The antibody fragment studied here covers a patch of hydroxymyristoyl-ACP dehydratase from Gammaproteobacteria where a helix lies beside a strand, presenting hydrophobic side chains bordered by charged ones.

Target sequence: MPATHSPPRARHCAGAQVPAGHPCLAGHFPGNPVVPAVVLLERVLDALHAWRGPQWRLHRIVAAKFVSALRPDERFDIELTMDGTRLDFRCQSDGRLLAHGSWEVAQ

Starting design: VH: EVQLVESGGNLVQPGGSLRLSCEVSGFDWELYLFSWVRQAPGQGLEWLSIILEDGKKYYAESVKDRFTISRPDSKNTLYLQMNSLRAEDTGTYFCARILKIGYYIDVVWGQGTTVTVSS VL: DIQMTQSPSSLSASVGDRVTITCQASQDIDDYLNWYQQKPGKAPKLLIYGADSLATGVSSKFSGSGSGTHFTLTISSLQPEDIATYYCQQSLSDRWSFGGGTKVEIK

Backbone model:
């Protein structure tokens, strides 16, 4: 446990969803639409830019793991934790983990 | 470490057909776009086709209606079916695996396979 | 389709020279501009993505700049290992396009 004098790591939470009418869904399993993994990552990138500004850019994907599928109109939360140039993210829908990973980011 | 290995390049006559394969190692194939790019001897790079993560396909006008890109769900293999081949289709064909998140791009290239279209 | 015009088509410079290559897009592509290096008999190698961001493992001797329609690649100090053909490529459209290439040689 860090000392009580240490500041906590920077953290940000944002809500997101992909609507049922989104163009990515038509070709991603007709009759059983699921949100493609890359669309989740685009929402993570959007959340980073909203939080820290567009000058913070994705440099490298260190890790990304996709645990469960996101359904259209399903709300989810994006938790970002930043320590220097390391960005950790978690995407959850009502406690169900969708994805998590780490990016290297740069100004 | 991801590797892309093209195969199927050969000598064919004009009007003939050829199928190129690109074998891709790795687990998260649904994250990636895949593309074919060719290079005629002594010439620059020419984009030919791309298949998106949702299965949408786009083609350069020069190969539209003659070439078909595909990626069967049950395989880690990308294909380029080439029909009605012409002499100007001669060149080295590269496959590429692309991760694109907005402006961010990471591209892994194969080593290329050579196609010669000649009488 | 988006046309990419690259200049010069070839150049020759001395070891240690600063080299600048330019690329112009037929329409606004924001910062969706990438630079590749290709040595004879080899596959292309990504150098710069998003107009100005170094790809992983690429030397900081390479730098990119520009947005909209006009872009540059700079090699800060040309060395023999930099003899190659350099290509710009736009990724705004799913229908990619490459510039015609710039062959760089040592005098």

Every structure and binding verdict below comes from computation, not experiment. Antibody residues are marked HC (heavy chain) or LC (light chain), unmarked residues belong to the target, and each chain is numbered sequentially.

Initially, the third heavy-chain binding loop, CDR-H3, spans the target's helix (L41, E42, L45, H49) and strand (R57 to I61). The light chain also meets the strand.

## Variant 1

What does HC I101M/Y103D do?

Prediction: It severely underperforms the start in silico. HC I101 nestles among L41, L45, L58 and I61, while HC Y103 hydrogen-bonds to H49 and the L58 backbone. A longer side chain and a new charge may suit this hydrophobic patch poorly, but the variant cannot be placed reliably.

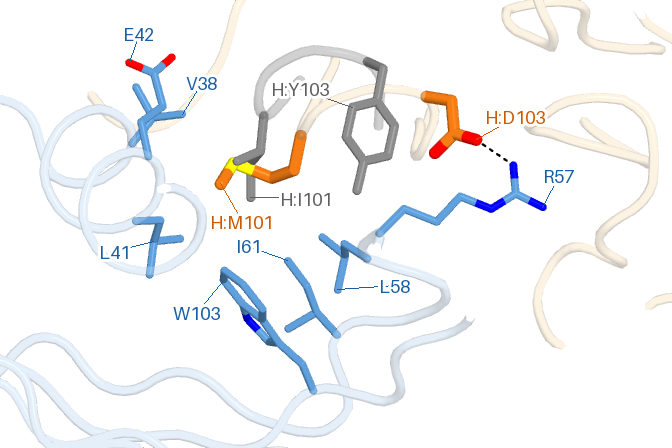
HC I101M/Y103D near L41, E42, R57 and L58, with old side chains gray, new ones orange and target residues blue. The close-ups each come from a single predicted structure, whose polar contacts are dashed; the text counts only contacts that most of the models share.

## Variant 2

How does HC Y104H/LC Y49F fare?

Prediction: The pair is expected to be harmful. HC Y104 lies along L58 to I61, and LC Y49 hydrogen-bonds to the L58 backbone. Shrinking one ring or removing the other's hydroxyl could matter, though the new placement is too uncertain to tell.

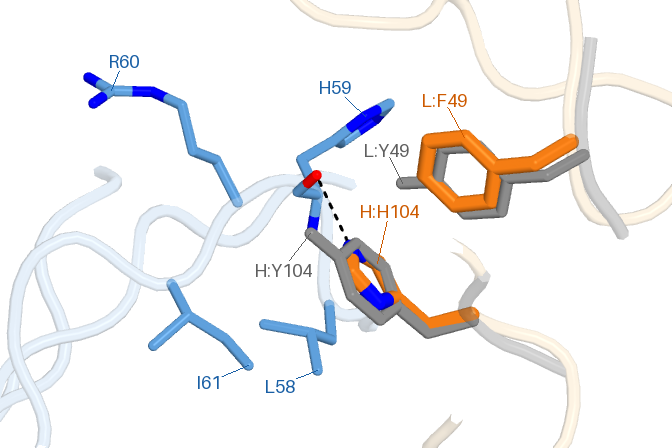
HC Y104H/LC Y49F beside target L58, H59, R60 and I61.

## Variant 3

What follows from HC E30M/E53P?

Prediction: This variant outperforms the start in silico and becomes the best design so far. HC E30 has no lasting contact, whereas methionine meets H28 and P36 and its backbone hydrogen-bonds to that of V38. HC P53 keeps the V38 contact. Shedding two charges near nonpolar surface plausibly helps, but neither mutation is tested alone.

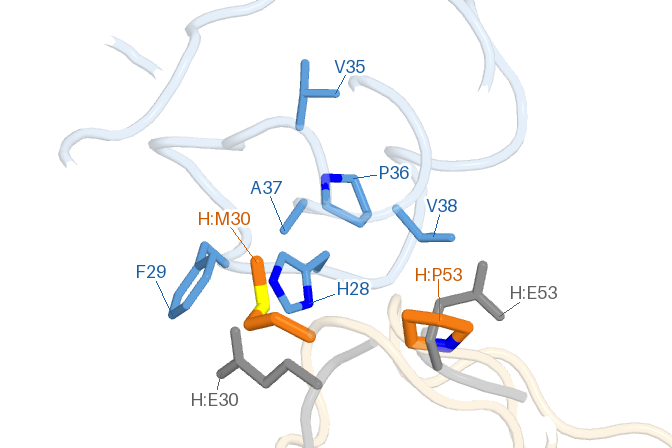
HC E30M/E53P with target H28, P36, A37 and V38.

## Variant 4

What about HC L31H/LC L54N?

Prediction: In silico, it underperforms the best design so far. HC L31 touches A37, V38 and F66, but histidine retains only A37, and HC M30 loses P36. LC N54 gains a hydrogen bond from its backbone to H59, apparently too little to offset the lost hydrophobic contact.

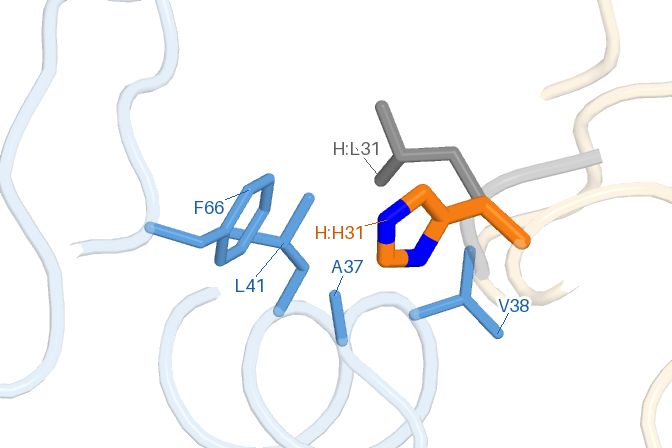
HC L31H among target A37, V38, L41 and F66.

## Variant 5

How does HC Y104W compare?

Prediction: It is expected to be harmless, with no clear gain, and is not kept. Tryptophan covers L58, H59 and I61 as tyrosine does, adding a hydrogen bond to the H59 backbone. The strand seems to accommodate a larger ring without rewarding it.

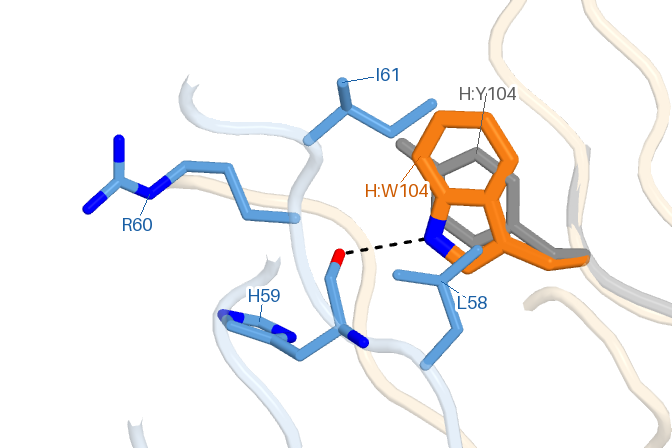
HC Y104W alongside target L58 to I61.

## Variant 6

What happens with HC L31F?

Prediction: The mutation underperforms in silico. Phenylalanine keeps F66 and reaches L41 but gives up A37 and V38. Histidine also loses V38, suggesting that branched leucine fits here better than a flat ring.

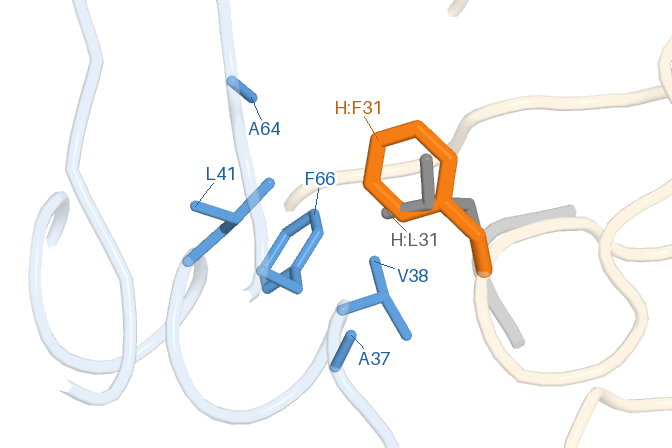
HC L31F near target A37, V38, L41 and F66.

## Variant 7

What is the effect of LC S53L?

Prediction: It is computed to be helpful and is carried forward. Serine only grazes R57, while leucine rests against R57 and H59. Even charged residues offer nonpolar surface, and leucine probably exploits the arginine's carbon stem and the histidine's ring.

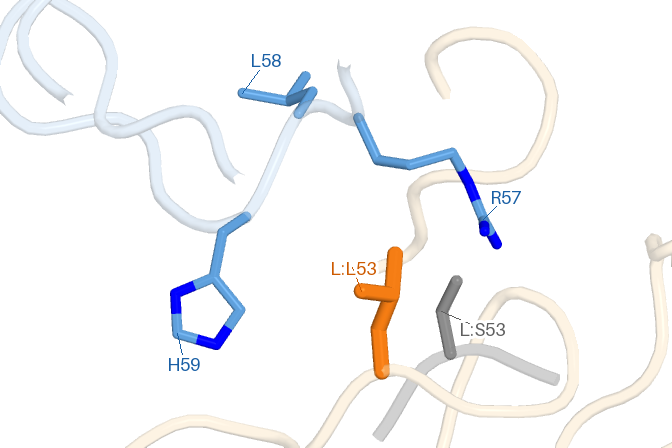
LC S53L beside target R57, L58 and H59.

## Variant 8

How does HC P53S perform?

Prediction: The swap is modelled as harmless but brings no advantage, so proline stays. Its contact with V38 gives way to faint serine contacts with H28, P36 and V38. Proline's rigid ring therefore appears dispensable.

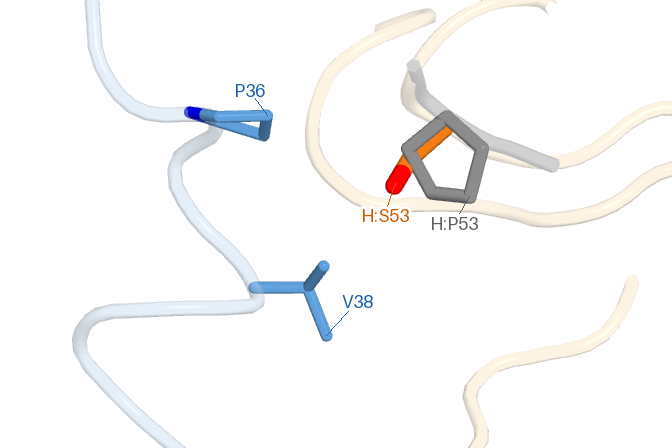
HC P53S next to target P36 and V38.

## Variant 9

What comes of HC M30Q/HC Y103S/LC L53V?

Prediction: The trio roughly matches the best design so far in silico and is not adopted. HC Q30 loses methionine's contacts with F29, V34 and P36 but preserves the backbone hydrogen bonds to A37 and V38. HC S103 gives up tyrosine's hold on L45, H49 and L58, and LC V53 keeps only H59. These losses leave the level outcome unexplained.

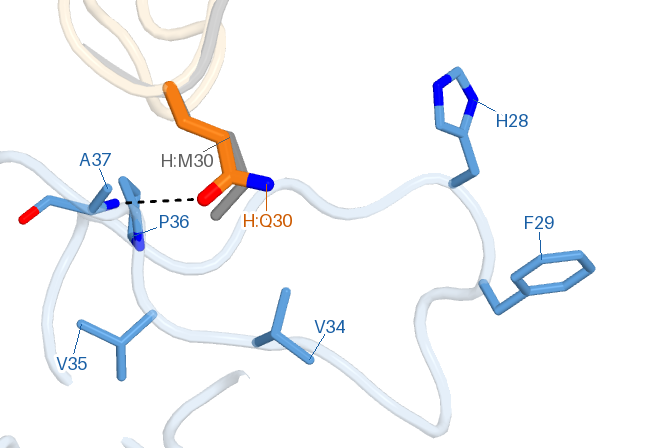
HC M30Q with target F29, V34, P36 and A37.

## Variant 10

What does HC Y104H do alone?

Prediction: It is expected to be harmful. Tyrosine spans L58, H59 and I61, while the smaller, more polar histidine reaches only L58. Poorer coverage of the strand is the likely cause, and may also contribute to variant 2.

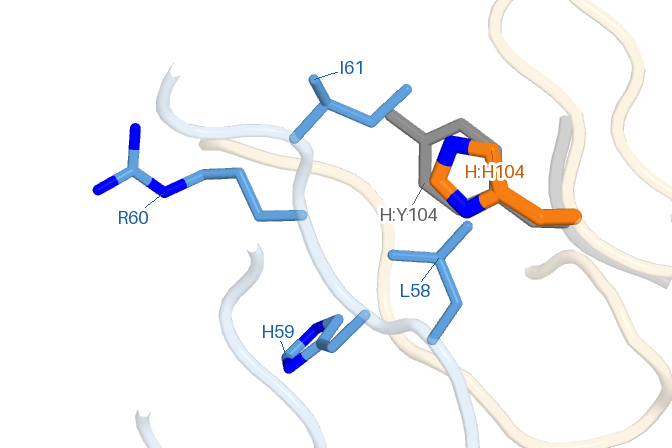
HC Y104H against target L58 to I61.

## Variant 11

Where does HC Y103T/LC L53S lead?

Prediction: Together they underperform in silico. Threonine sustains none of tyrosine's helix or strand contacts, and LC S53 trades leucine's contacts with R57 and H59 for a hydrogen bond to R57. Undoing variant 7 probably explains at least part of the decline.

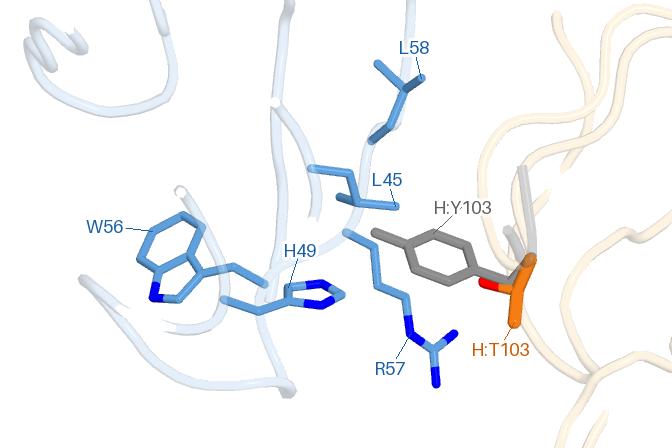
HC Y103T near target L45, H49, R57 and L58.

## Variant 12

How does HC D54Q/I101V/V107A fare?

Prediction: It outperforms the best design so far in silico and replaces it. HC Q54 keeps aspartate's contact with C24 and adds H28, which its backbone also hydrogen-bonds. HC V101 touches L41, E42, L45 and L58, as isoleucine does, while HC 107 has no stable target contact before or after. The H28 interaction is a plausible source of the gain, but is not isolated.

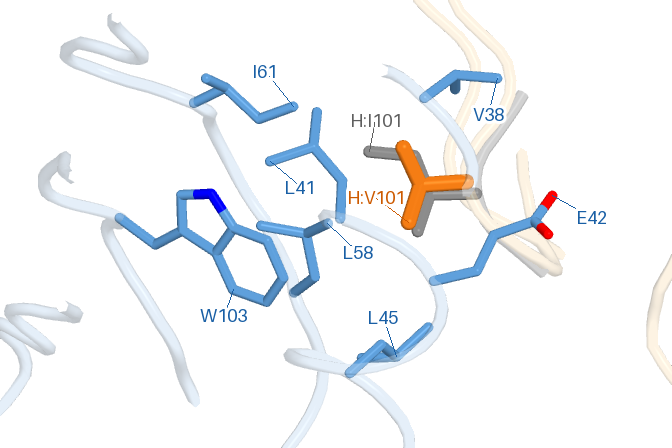
HC I101V among target L41, E42, L45 and L58.

## Variant 13

What happens with HC Y103T/HC Y104F/LC D31R?

Prediction: The combination is computed to be harmless, without improvement, and is set aside. HC T103 merely brushes R57 where tyrosine bridges helix and strand. HC F104 retains L58, H59 and I61 but loses R60. LC R31 replaces a salt bridge to R57 with a nearby like charge. The contacts do not explain why so little changes overall.

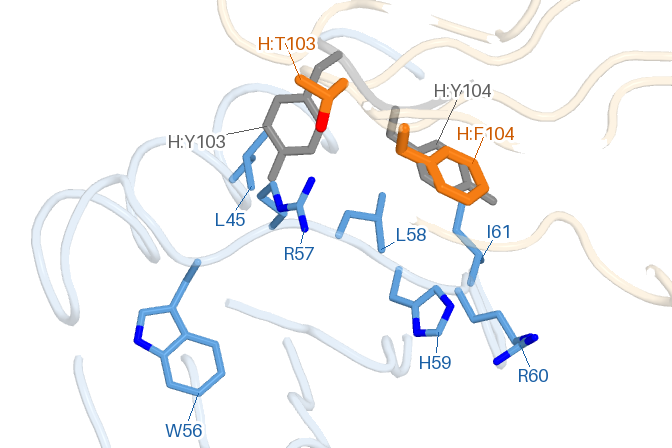
HC Y103T/Y104F with target L45 and R57 to I61.

## Variant 14

What is the effect of HC V101L/LC G50T?

Prediction: The pair is expected to be very harmful. HC L101 loses L45 and meets the target's W103, while LC T50 loses glycine's backbone hydrogen bond to R57. HC Y103 also lets go of L45, H49 and its bond to L58. Added bulk at either site may shift the fit.

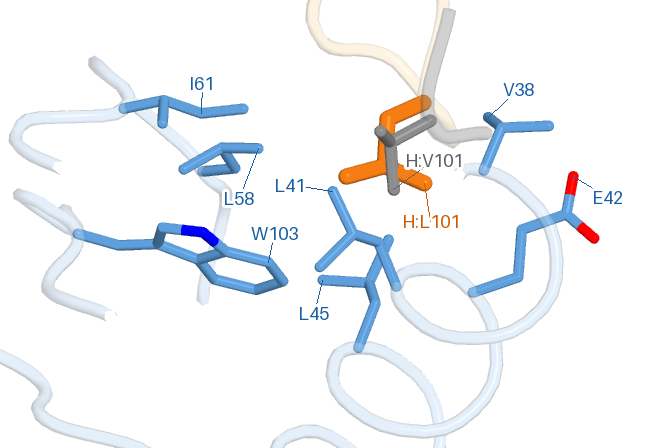
HC V101L near target L41, L45, L58 and W103.

## Variant 15

How does HC Y104F/LC D31R compare?

Prediction: It comes out about level in silico and is not kept. Phenylalanine preserves tyrosine's contacts from L58 to I61, and LC R31 again turns the R57 salt bridge into a meeting of like charges. HC Y103 loses the same contacts as in variant 14, so those losses alone are unlikely to explain that large drop.

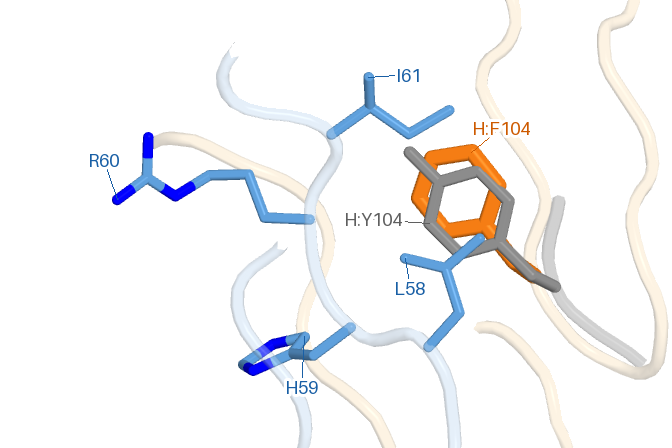
HC Y104F beside target L58 to I61.

## What the target wants

The best design overall is variant 12, carrying HC E30M/E53P/D54Q/I101V/V107A and LC S53L. It far outperforms the start in silico, with a confidently modelled interface.

Final design: VH: EVQLVESGGNLVQPGGSLRLSCEVSGFDWMLYLFSWVRQAPGQGLEWLSIILPQGKKYYAESVKDRFTISRPDSKNTLYLQMNSLRAEDTGTYFCARILKVGYYIDAVWGQGTTVTVSS VL: DIQMTQSPSSLSASVGDRVTITCQASQDIDDYLNWYQQKPGKAPKLLIYGADLLATGVSSKFSGSGSGTHFTLTISSLQPEDIATYYCQQSLSDRWSFGGGTKVEIK

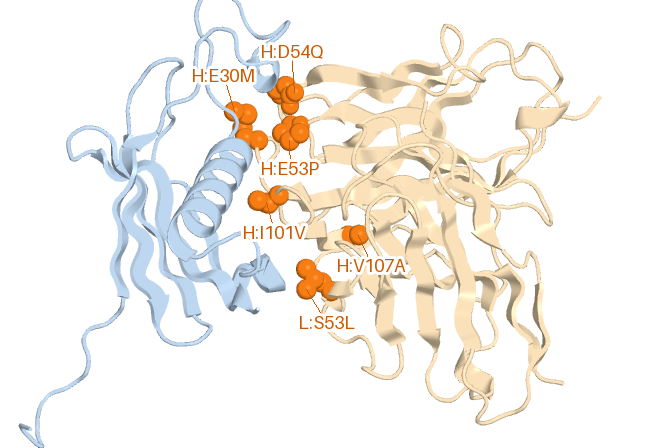
The final complex, with the target pale blue, the binder pale orange and side chains that differ from the start as orange spheres.

Along the helix, the predictions favor leucine at HC 31 against A37, V38 and F66, and a beta-branched valine or isoleucine at HC 101 among L41, L45 and L58. Nearby, they favor backbone pairing from HC 30 to A37 and V38, with uncharged residues at HC 30, 53 and 54, although those gains come from combined mutations.

Along the strand, they favor tyrosine, phenylalanine or tryptophan at HC 104, and leucine over serine at LC 53. HC Y103 and the LC D31 salt bridge appear more replaceable than their contacts suggest.

The predictions argue against histidine or phenylalanine at HC 31 and histidine at HC 104. They most strongly disfavor HC I101M/Y103D and HC V101L/LC G50T, both of which remove beta branching at HC 101, though the partner mutations may share the blame.